# Side-chain substitutions in a minibinder against an SCP2 domain protein

The target is an SCP2 domain-containing protein from Chloroflexota, possibly represented here by a single domain. Its binding site is formed mainly by two helical segments and the adjoining loops.

Target sequence: MPIYQSDSQLYASFQELFGIIERHDPKASDALLKASLAITFVCSAPAAAITINARKAPVQLLYGATNLQPTIEVGLTADTLHCLLLGEMRLSKAIGADLVTLKGPVWKTMSLADLFHYAQQFYPGVLQAHGLPTTCPGLSRE

Starting 90-residue minibinder: SLKELIQELFSAIFYLYLYVKEEGGDEESLKKLKELMKAARNAKNPKELKKYFDKFKEFAKEIAEKHGDDYSEYIEKLIKKAEKEFKKNQ

The two are predicted to dock like this:
């Protein structure tokens, strides 16, 4: 069963998460801004797209289709993104298990790993507020 | 092409680097992987690149030995993917 019933649930959760991260630790976006990085998460189940545009300050979030060409495109299910944002799955393991595909300069994915690390502190609270699961299904024994 | 092979090996080494870093790996291992990435990026011919690929496999196996079965499966997959690209571009 997919964790997110609609792209709107995912977008609302991510919007709140990123807002909290920006308020509590602006350094989370600093690496993205320094690298002039634009990242698009291309999600399935449900179909969704989230773009973090850090090419110029302030960081801009775009949802759905956009004309902006990303620096890195990340292909994954919404459930995989959920597990990564919770810190219940590591980016390297997701890549190795073919749960994540990457297009672009792979060496810039360290900034993405950092984002997931910052996110794990706040995402359980955001999920709880949105009535969404605070755990990653199927994670226990990896 | 040589450039494509360099990119594939560089990516494989970087994914191992990311893995070691995320698992809290030692600075010596991270330093060795950084050095191998630099060497691979500067490879001038397929023979030199194959040497670095062989070093990558050796080092990856050492890391897998330290970290158990989950690491072995991940690292084996990474090696197989890189080998496939080397065959394709020979």
């Amino acid at each position: 069963m997919p964790i997110y019933q609609s792209d709107s649930q995912l977008y609302a959760s991510f919007q709140e998460l990123f807002g909290i991260i920006e308020r509590h630790d602006p350094k989370a976006s600093d690496a993205l801004l320094k690298a002039s990085l634009a990242i698009t998460f291309v999600c399935s189940a449900p179909a969704a797209a989230i773009t973090i545009n850090a090419r110029k300050a302030p960081v801009q979030l775009l949802y759905g289709a956009t004309n902006l060409q990303p620096t890195i495109e990340v292909g994954l299910t919404a459930d995989t993104l959920h597990c990564l944002l919770l810190g219940e799955m590591r980016l390297s393991k997701a890549i190795g298990a073919d749960l994540v595909t990457l297009k672009g300069p792979v060496w810039k994915t360290m900034s993405l790993a950092d984002l997931f690390h910052y996110a794990q502190q706040f995402y359980p609270g955001v999920l709880q507020a949105h009535g969404l699961p605070t755990t990653c299904p199927g994670l226990s024994r990896e | 092409s040589l450039k494509e092979l360099i990119q594939e090996l560089f990516s494989a080494i970087f994914y191992l680097y990311l893995y070691v870093k995320e698992e809290g790996g030692d600075e010596e291992s991270l330093k060795k992987l950084k050095e191998l990435m630099k060497a691979a990026r500067n490879a001038k011919n397929p023979k030199e690149l194959k040497k670095y690929f062989d070093k990558f496999k050796e080092f990856a196996k050492e890391i897998a030995e330290k970290h158990g079965d989950d690491y072995s499966e991940y690292i084996e997959k990474l090696i197989k993917k890189a080998e496939k690209e080397f065959k394709k571009n020979q």

All structures and binding effects described here come from calculation, not experiment.

Binder helix 1 lies across the site, from target V106, W107 and M110 on one side to target R90, L91 and S92 on the other, while helix 4 reaches target G96. Residues belong to the binder unless marked as the target's. Each variant is built from, and compared with, the best design so far, called the incumbent.

## 1. Y17->W and R41->I

Y17 in helix 1 only grazes target M110, as R41 in helix 2 does target W107. The pair is predicted to be tolerated, with no clear gain, so the starting design remains the incumbent. The larger W17 ring rests against target M110, while I41 makes no lasting target contact.

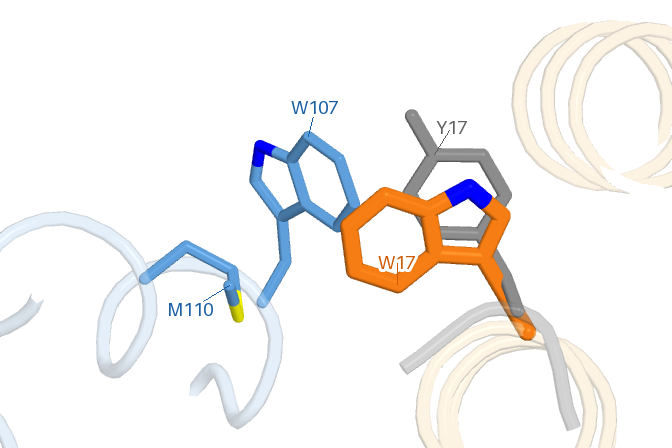
Y17->W near target W107 and M110, with the old side chain gray, the new one orange and target residues blue. In every panel, a dashed line is a polar contact in that particular model; the description keeps to bonds found in a majority of the models.

## 2. S11->N and Y17->W

Both positions lie in helix 1, where S11 brushes target V106 and Y17 brushes target M110. This variant is predicted to be advantageous and becomes the incumbent.

N11 and W17 now pack against those respective residues, although K21 leaves target M110 and E22 loses its hydrogen bond to the target L91 backbone. Comparison with variant 1 suggests that asparagine's longer reach helps, but R41->I could have masked a benefit of tryptophan there.

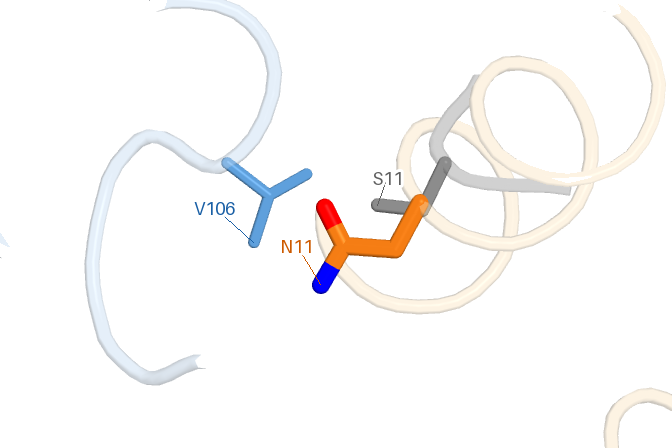
S11->N beside target V106.

## 3. F14->H and K77->R

F14 in helix 1 nestles against target V106, W107 and M110. K77 in helix 4 hydrogen-bonds to the target G96 backbone and forms a salt bridge with target D98.

The substitutions are predicted to be severely damaging and are discarded. No reliable binding arrangement emerges. Polar histidine may suit this hydrophobic patch poorly, though arginine could also contribute.

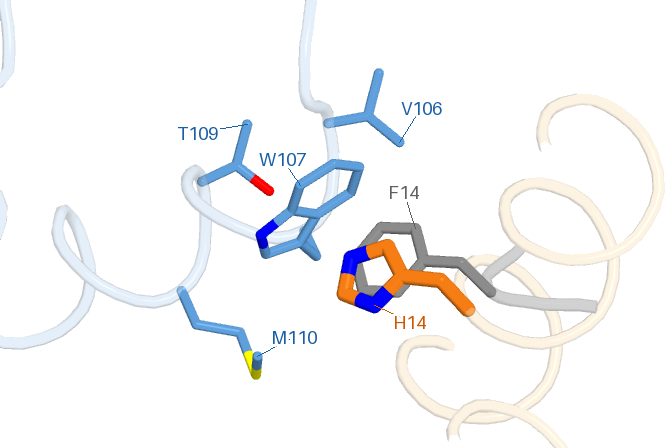
F14->H among target V106, W107, T109 and M110.

## 4. E22->M and R41->Q

E22 in helix 1 lies against target R90 and hydrogen-bonds to the backbone and side chain of target S92. R41 skims target W107.

Predicted to be strongly damaging, this pair is dropped. The binder cannot be placed with confidence. Methionine cannot reproduce the carboxylate's hydrogen bonds, a likelier cause than the change at peripheral position 41.

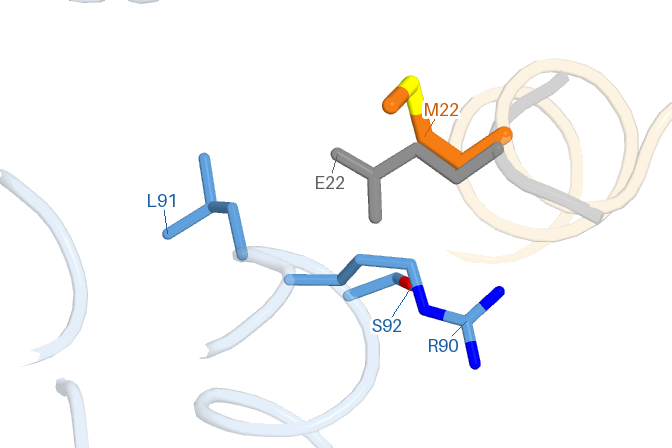
E22->M near target R90, L91 and S92, with the variant superimposed on the earlier pose.

## 5. N11->L and F14->A

N11 contacts target V106, and F14, one helical turn away, covers target V106, W107 and M110. Replacing both is predicted to be highly damaging, and the incumbent stands.

L11 still meets target V106, and A14 meets target W107 and M110, but the binder shifts. Y15 separates from target V106, and L18 and Y19 from target S92. Losing the amide, shrinking the ring to a methyl group, or both may reseat the helix.

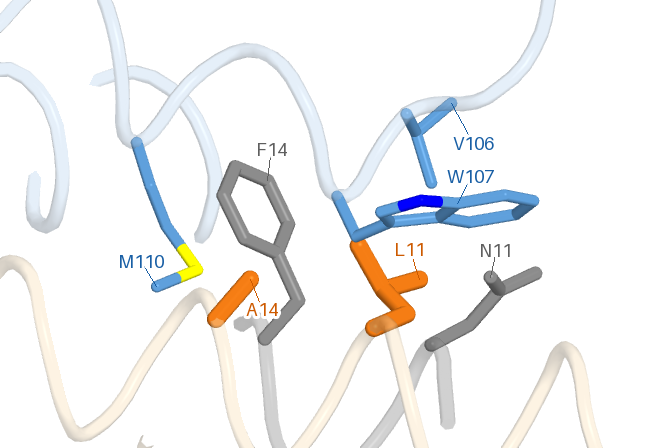
F14->A and N11->L near target V106, W107 and M110, with the old binder superimposed on the new pose.

## 6. L18->F and E22->N

L18 in helix 1 fits against target L91, S92 and M110, next to the hydrogen bonds from E22 to target S92. The combination is predicted to be severely damaging and is not kept.

The model yields no dependable complex. Phenylalanine may crowd the site, and the shorter, neutral asparagine may fail to replace glutamate's bonds. Variant 4 also removes E22, strengthening the second suspicion.

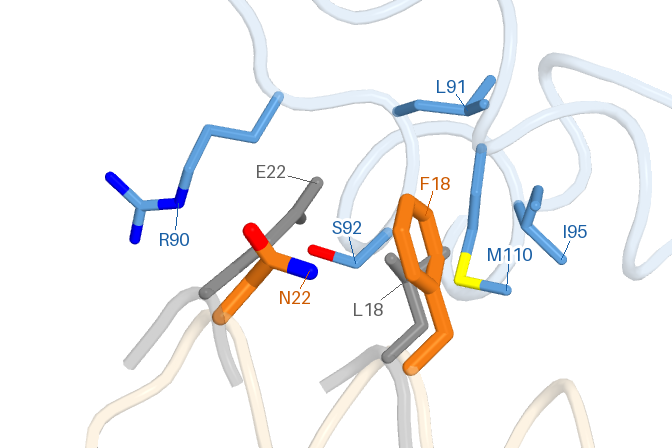
L18->F and E22->N facing target R90, L91, S92, I95 and M110.

## 7. F10->K and E73->S

F10 in helix 1 leans on target W107, whereas E73 in helix 4 has no steady partner on the target. The pair is predicted to be advantageous, and both substitutions enter the incumbent.

K10 retains the contact with target W107. Nearby, Q7 reaches target P105, and N11 gains hydrogen bonds to the backbone of target G104 and V106. Lysine can lay its hydrocarbon stem on a ring while keeping its charge in water, which may suit this spot, although S73 could share the credit.

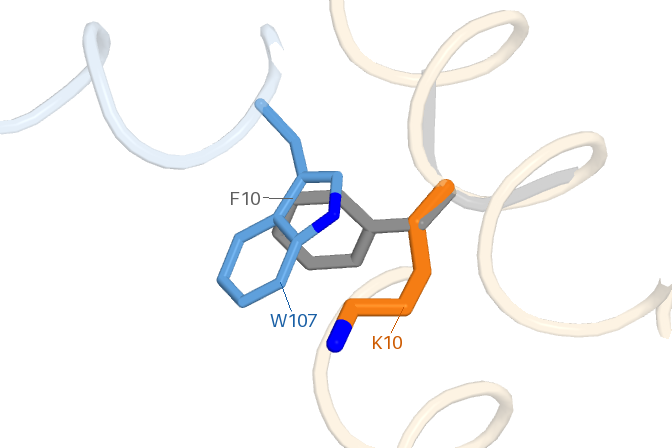
F10->K beside target W107, with the old binder superimposed on the new pose.

## 8. Q7->E and K10->R

In helix 1, Q7 touches target P105 and K10 touches target W107. These substitutions are predicted to be damaging, so neither is retained.

Both new side chains lie against target W107, but N11 loses its hydrogen bond to that residue's backbone. The E23 salt bridge to target R90 and the M37 contact with target M110 also disappear. Rearrangement around the tryptophan may disturb the wider interface.

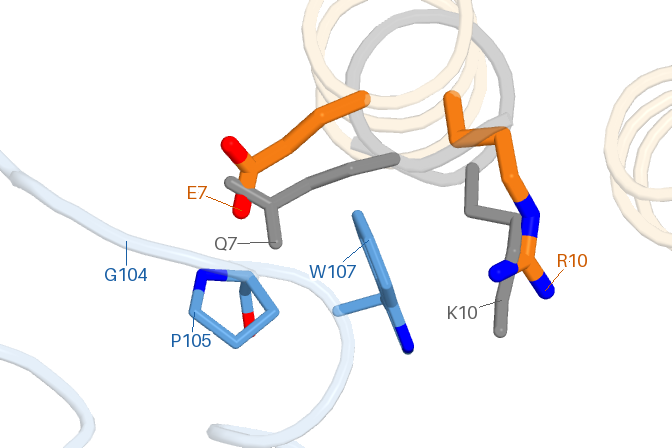
Q7->E and K10->R near target G104, P105 and W107.

## 9. M37->F and I63->V

M37 in helix 2 contacts target W107 and M110, while I63 in helix 3 makes no persistent target contact. The variant is predicted to be advantageous and takes over as incumbent.

F37 packs against target W107, as Q7 now does. However, N11 loses its bond to that residue's backbone, and K34 leaves target M110. Aromatic packing may outweigh these losses, or V63 may help within the binder's fold.

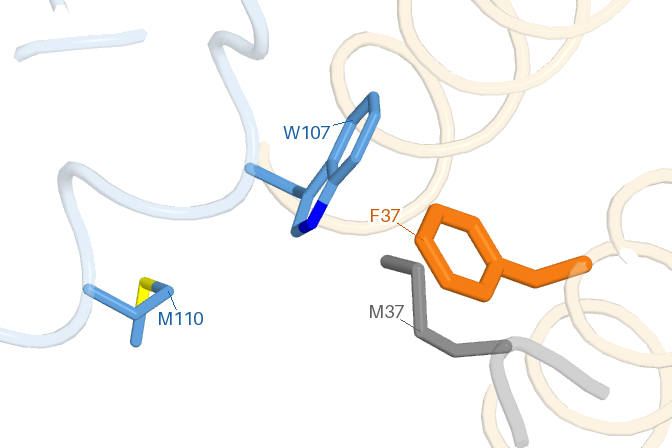
M37->F beside target W107 and M110.

## 10. F14->G and Y71->V

The F14 ring spans target V106, W107 and M110, and Y71 in helix 4 has no stable target contact. Together the substitutions are predicted to be advantageous, and both are carried forward.

G14 only grazes target W107 and M110, while V71 meets target K93. New hydrogen bonds join Q7 to target W107, N11 to that residue's backbone, and Y15 to the target S92 backbone. In exchange, Q7 and Y15 give up packing against target W107 and L102, respectively, and N11 loses its bond to target G104.

Glycine usually destabilizes helices, but here it may let the neighbors settle into better bonding positions. Alanine in variant 5 comes with N11->L and a different background, so the effect of size alone remains uncertain.

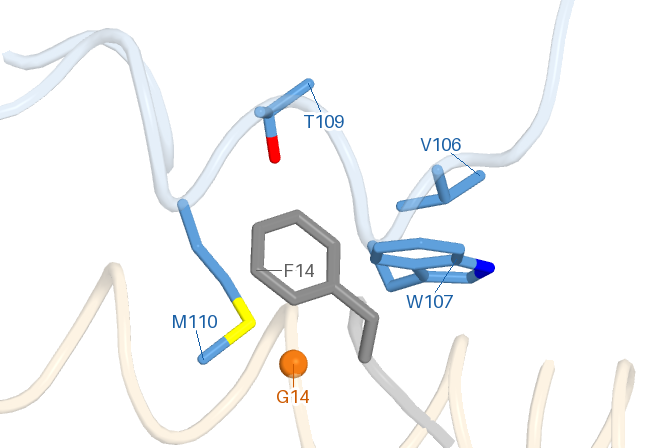
F14->G facing target V106, W107, T109 and M110.

## 11. Q7->Y and F86->I

Q7 now hydrogen-bonds to target W107, and F86 in helix 4 has no regular target partner. This pair is predicted to be strongly damaging and is set aside.

Y7 packs against target W107 and bonds to the target G104 backbone, but L18 leaves target A113 and D70 leaves target A97. These distant losses might reflect altered packing within the binder after F86->I, although tyrosine may contribute.

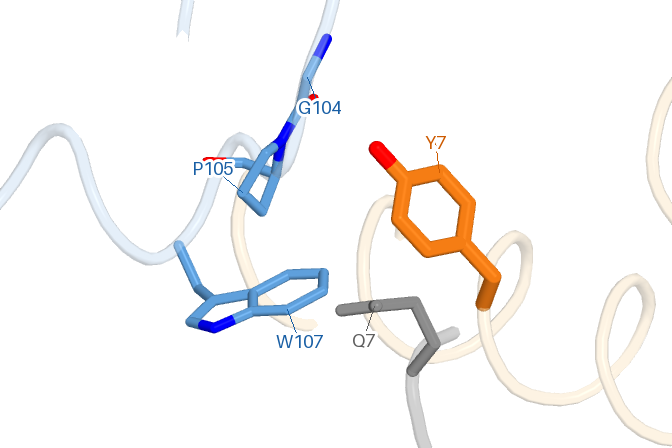
Q7->Y near target G104, P105 and W107.

## 12. Y15->L and E23->Y

In helix 1, Y15 bonds to the target S92 backbone and packs against target S92, I95 and V106. E23 forms a salt bridge with target R90. Changing both is predicted to be highly damaging, leaving the incumbent in place.

L15 still touches target I95 and V106, and Y23 rests on target R90, but both polar links vanish. W17 gains contact with target A113, and D70 trades contact with target A97 for a salt bridge to target K93. These additions apparently cannot compensate.

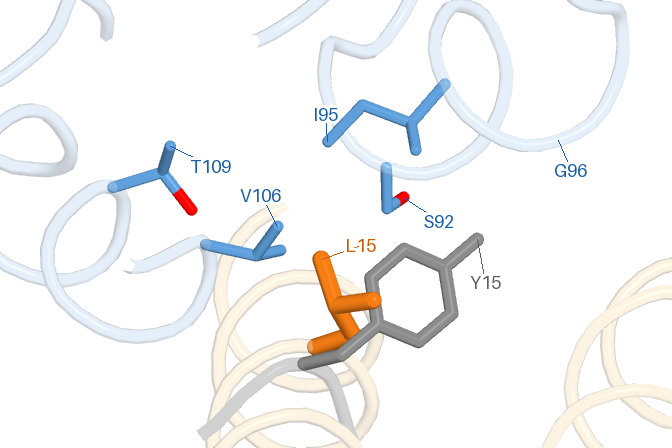
Y15->L among target S92, I95, G96, V106 and T109.

## 13. Q7->Y and Y19->A

Q7 bonds to target W107, while Y19, farther along helix 1, rests on target S92. The variant is predicted to be tolerated but does not displace the incumbent.

Y7 bonds to the target G104 backbone and packs against target P105 and W107, whereas A19 scarcely reaches target S92. Either the Y19 ring is dispensable or the two effects offset each other.

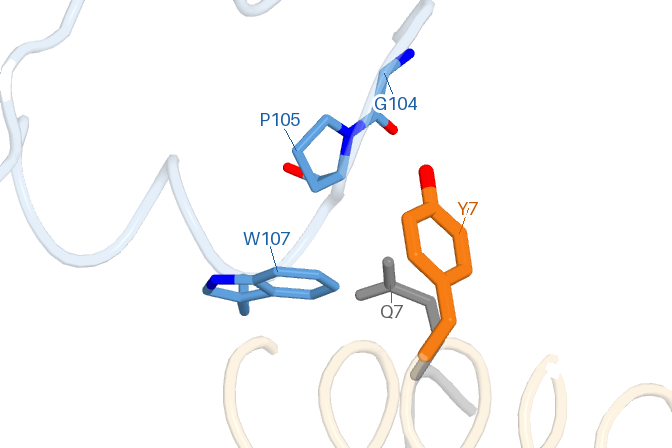
Q7->Y alongside target G104, P105 and W107.

## 14. E4->A and D54->N

Neither E4 in helix 1 nor D54 in helix 3 consistently touches the target. Removing their charges is predicted to be tolerated, without benefit, and the incumbent is unchanged. Y74 gains contact with target V106, but the new residues stay outside the interface, which probably explains the neutral result.

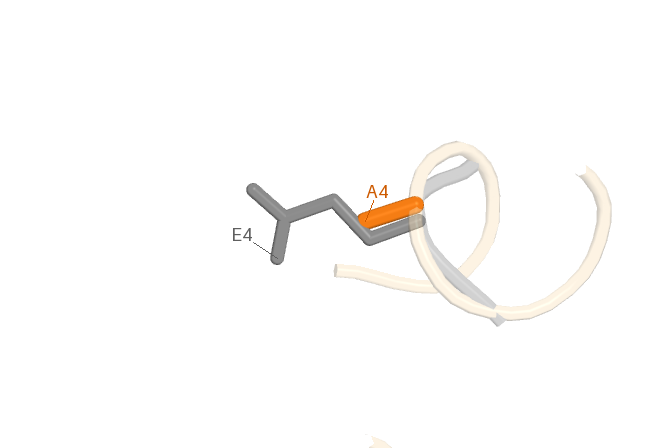
E4->A, with no target residue close enough to be drawn.

## 15. Q7->Y and K84->E

Q7 supplies its hydrogen bond to target W107, and K84 in helix 4 lacks a steady target contact. The pair is predicted to be damaging and is dropped.

Y7 packs against target W107 without a hydrogen bond. N11 loses its packing against target V106 and its bond to the target W107 backbone. L18 moves from target A113 to target M110, which K21 also reaches, and Y19 meets target K93. Weaker anchoring by N11 may explain the decline, but tyrosine's three differing outcomes suggest that its accompanying substitution matters.

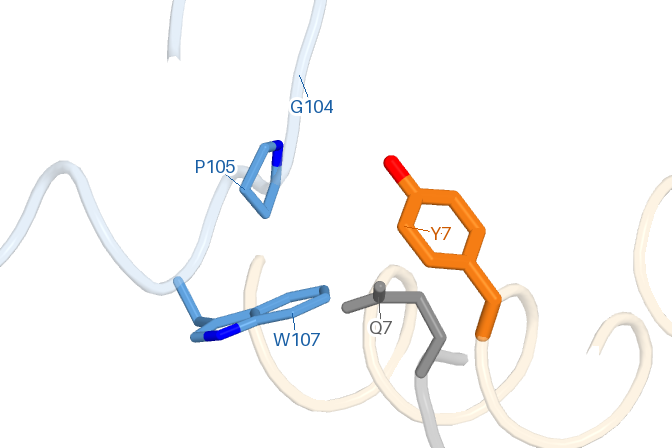
Q7->Y shown with target G104, P105 and W107.

## 16. N11->A and Y74->F

N11 hydrogen-bonds to the backbone of target V106 and W107, and Y74 in helix 4 lies on target I95 and G96. Trimming both is predicted to be severely damaging, so the incumbent stays.

A11 hardly reaches its former partners, and F74 retains only target G96. Y19 gains target K93, but Q7, L18 and K34 lose their links to target W107, A113 and M110, respectively. The missing amide is the likelier cause, consistent with variant 5, although the tyrosine hydroxyl may also matter.

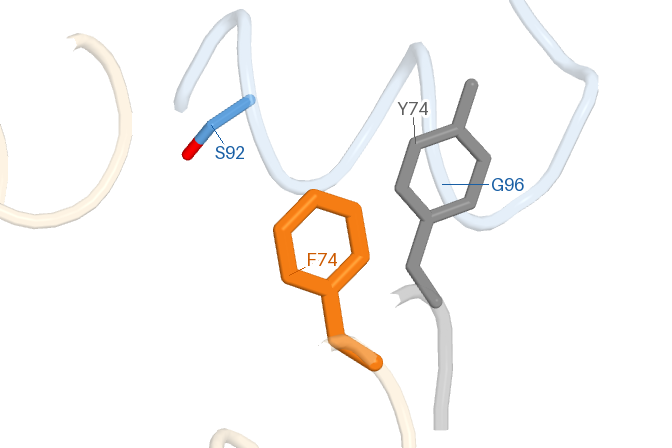
Y74->F near target S92 and G96, with the old binder superimposed on the new pose.

## 17. G14->D and E23->Y

G14 lightly touches target W107 and M110, and E23 pairs with target R90. The variant is predicted to be strongly damaging and is rejected.

No trustworthy placement is found. Aspartate probably forces a charge against the hydrophobic patch, while tyrosine removes the salt bridge, as in variant 12.

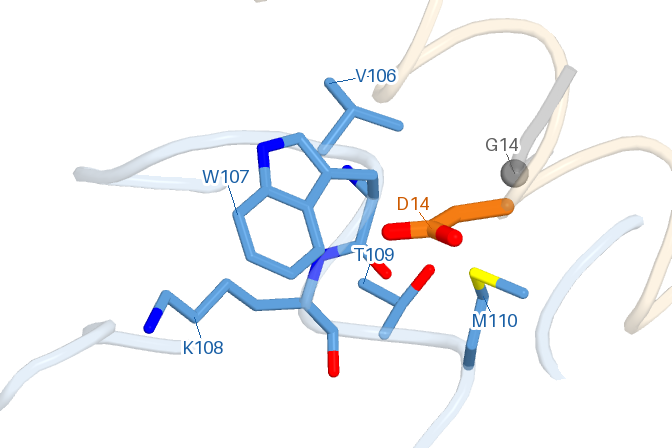
G14->D near target V106, W107 and M110, with the variant superimposed on the earlier pose.

## The resulting design and the target's preferences

Variant 10 is the best overall, carrying F10->K, S11->N, F14->G, Y17->W, M37->F, I63->V, Y71->V and E73->S. Together these are predicted to be highly advantageous over the start, and the interface is modelled with confidence.

Final sequence: SLKELIQELKNAIGYLWLYVKEEGGDEESLKKLKELFKAARNAKNPKELKKYFDKFKEFAKEVAEKHGDDVSSYIEKLIKKAEKEFKKNQ

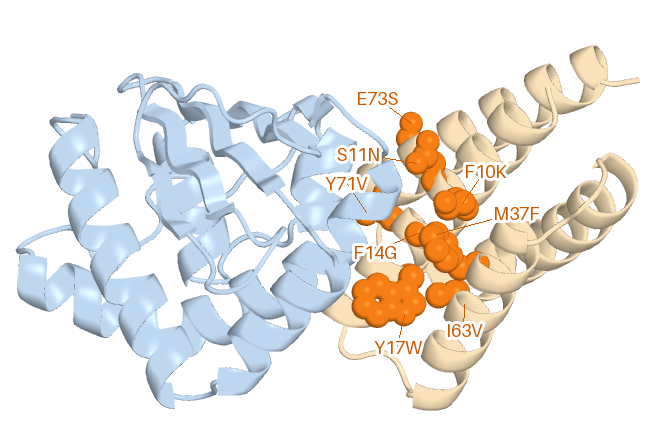
The final complex, with the target pale blue, the binder pale orange and side chains that differ from the start as orange spheres.

The predictions favor a helix 1 anchored by polar groups on both sides of the site. On one side, the amides of Q7 and N11 bond to target W107, with N11 also engaging the target V106 backbone. On the other, Y15 bonds to target S92, the E22 carboxylate to target L91 and S92, and acidic E23 pairs with target R90.

Around these anchors, the favored packing places L18 against target L91, K10 and aromatic F37 against target W107, and W17 against target M110. Helix 4 adds V71 at target K93 and Y74 at target I95 and G96. Position 14 does best as glycine, at least alongside V71.

Because substitutions come in pairs, individual preferences remain inferences. With that caution, the predictions argue against histidine or aspartate at position 14, extra bulk at position 18, and giving up the polar interactions of N11, Y15, E22 or E23 for packing alone.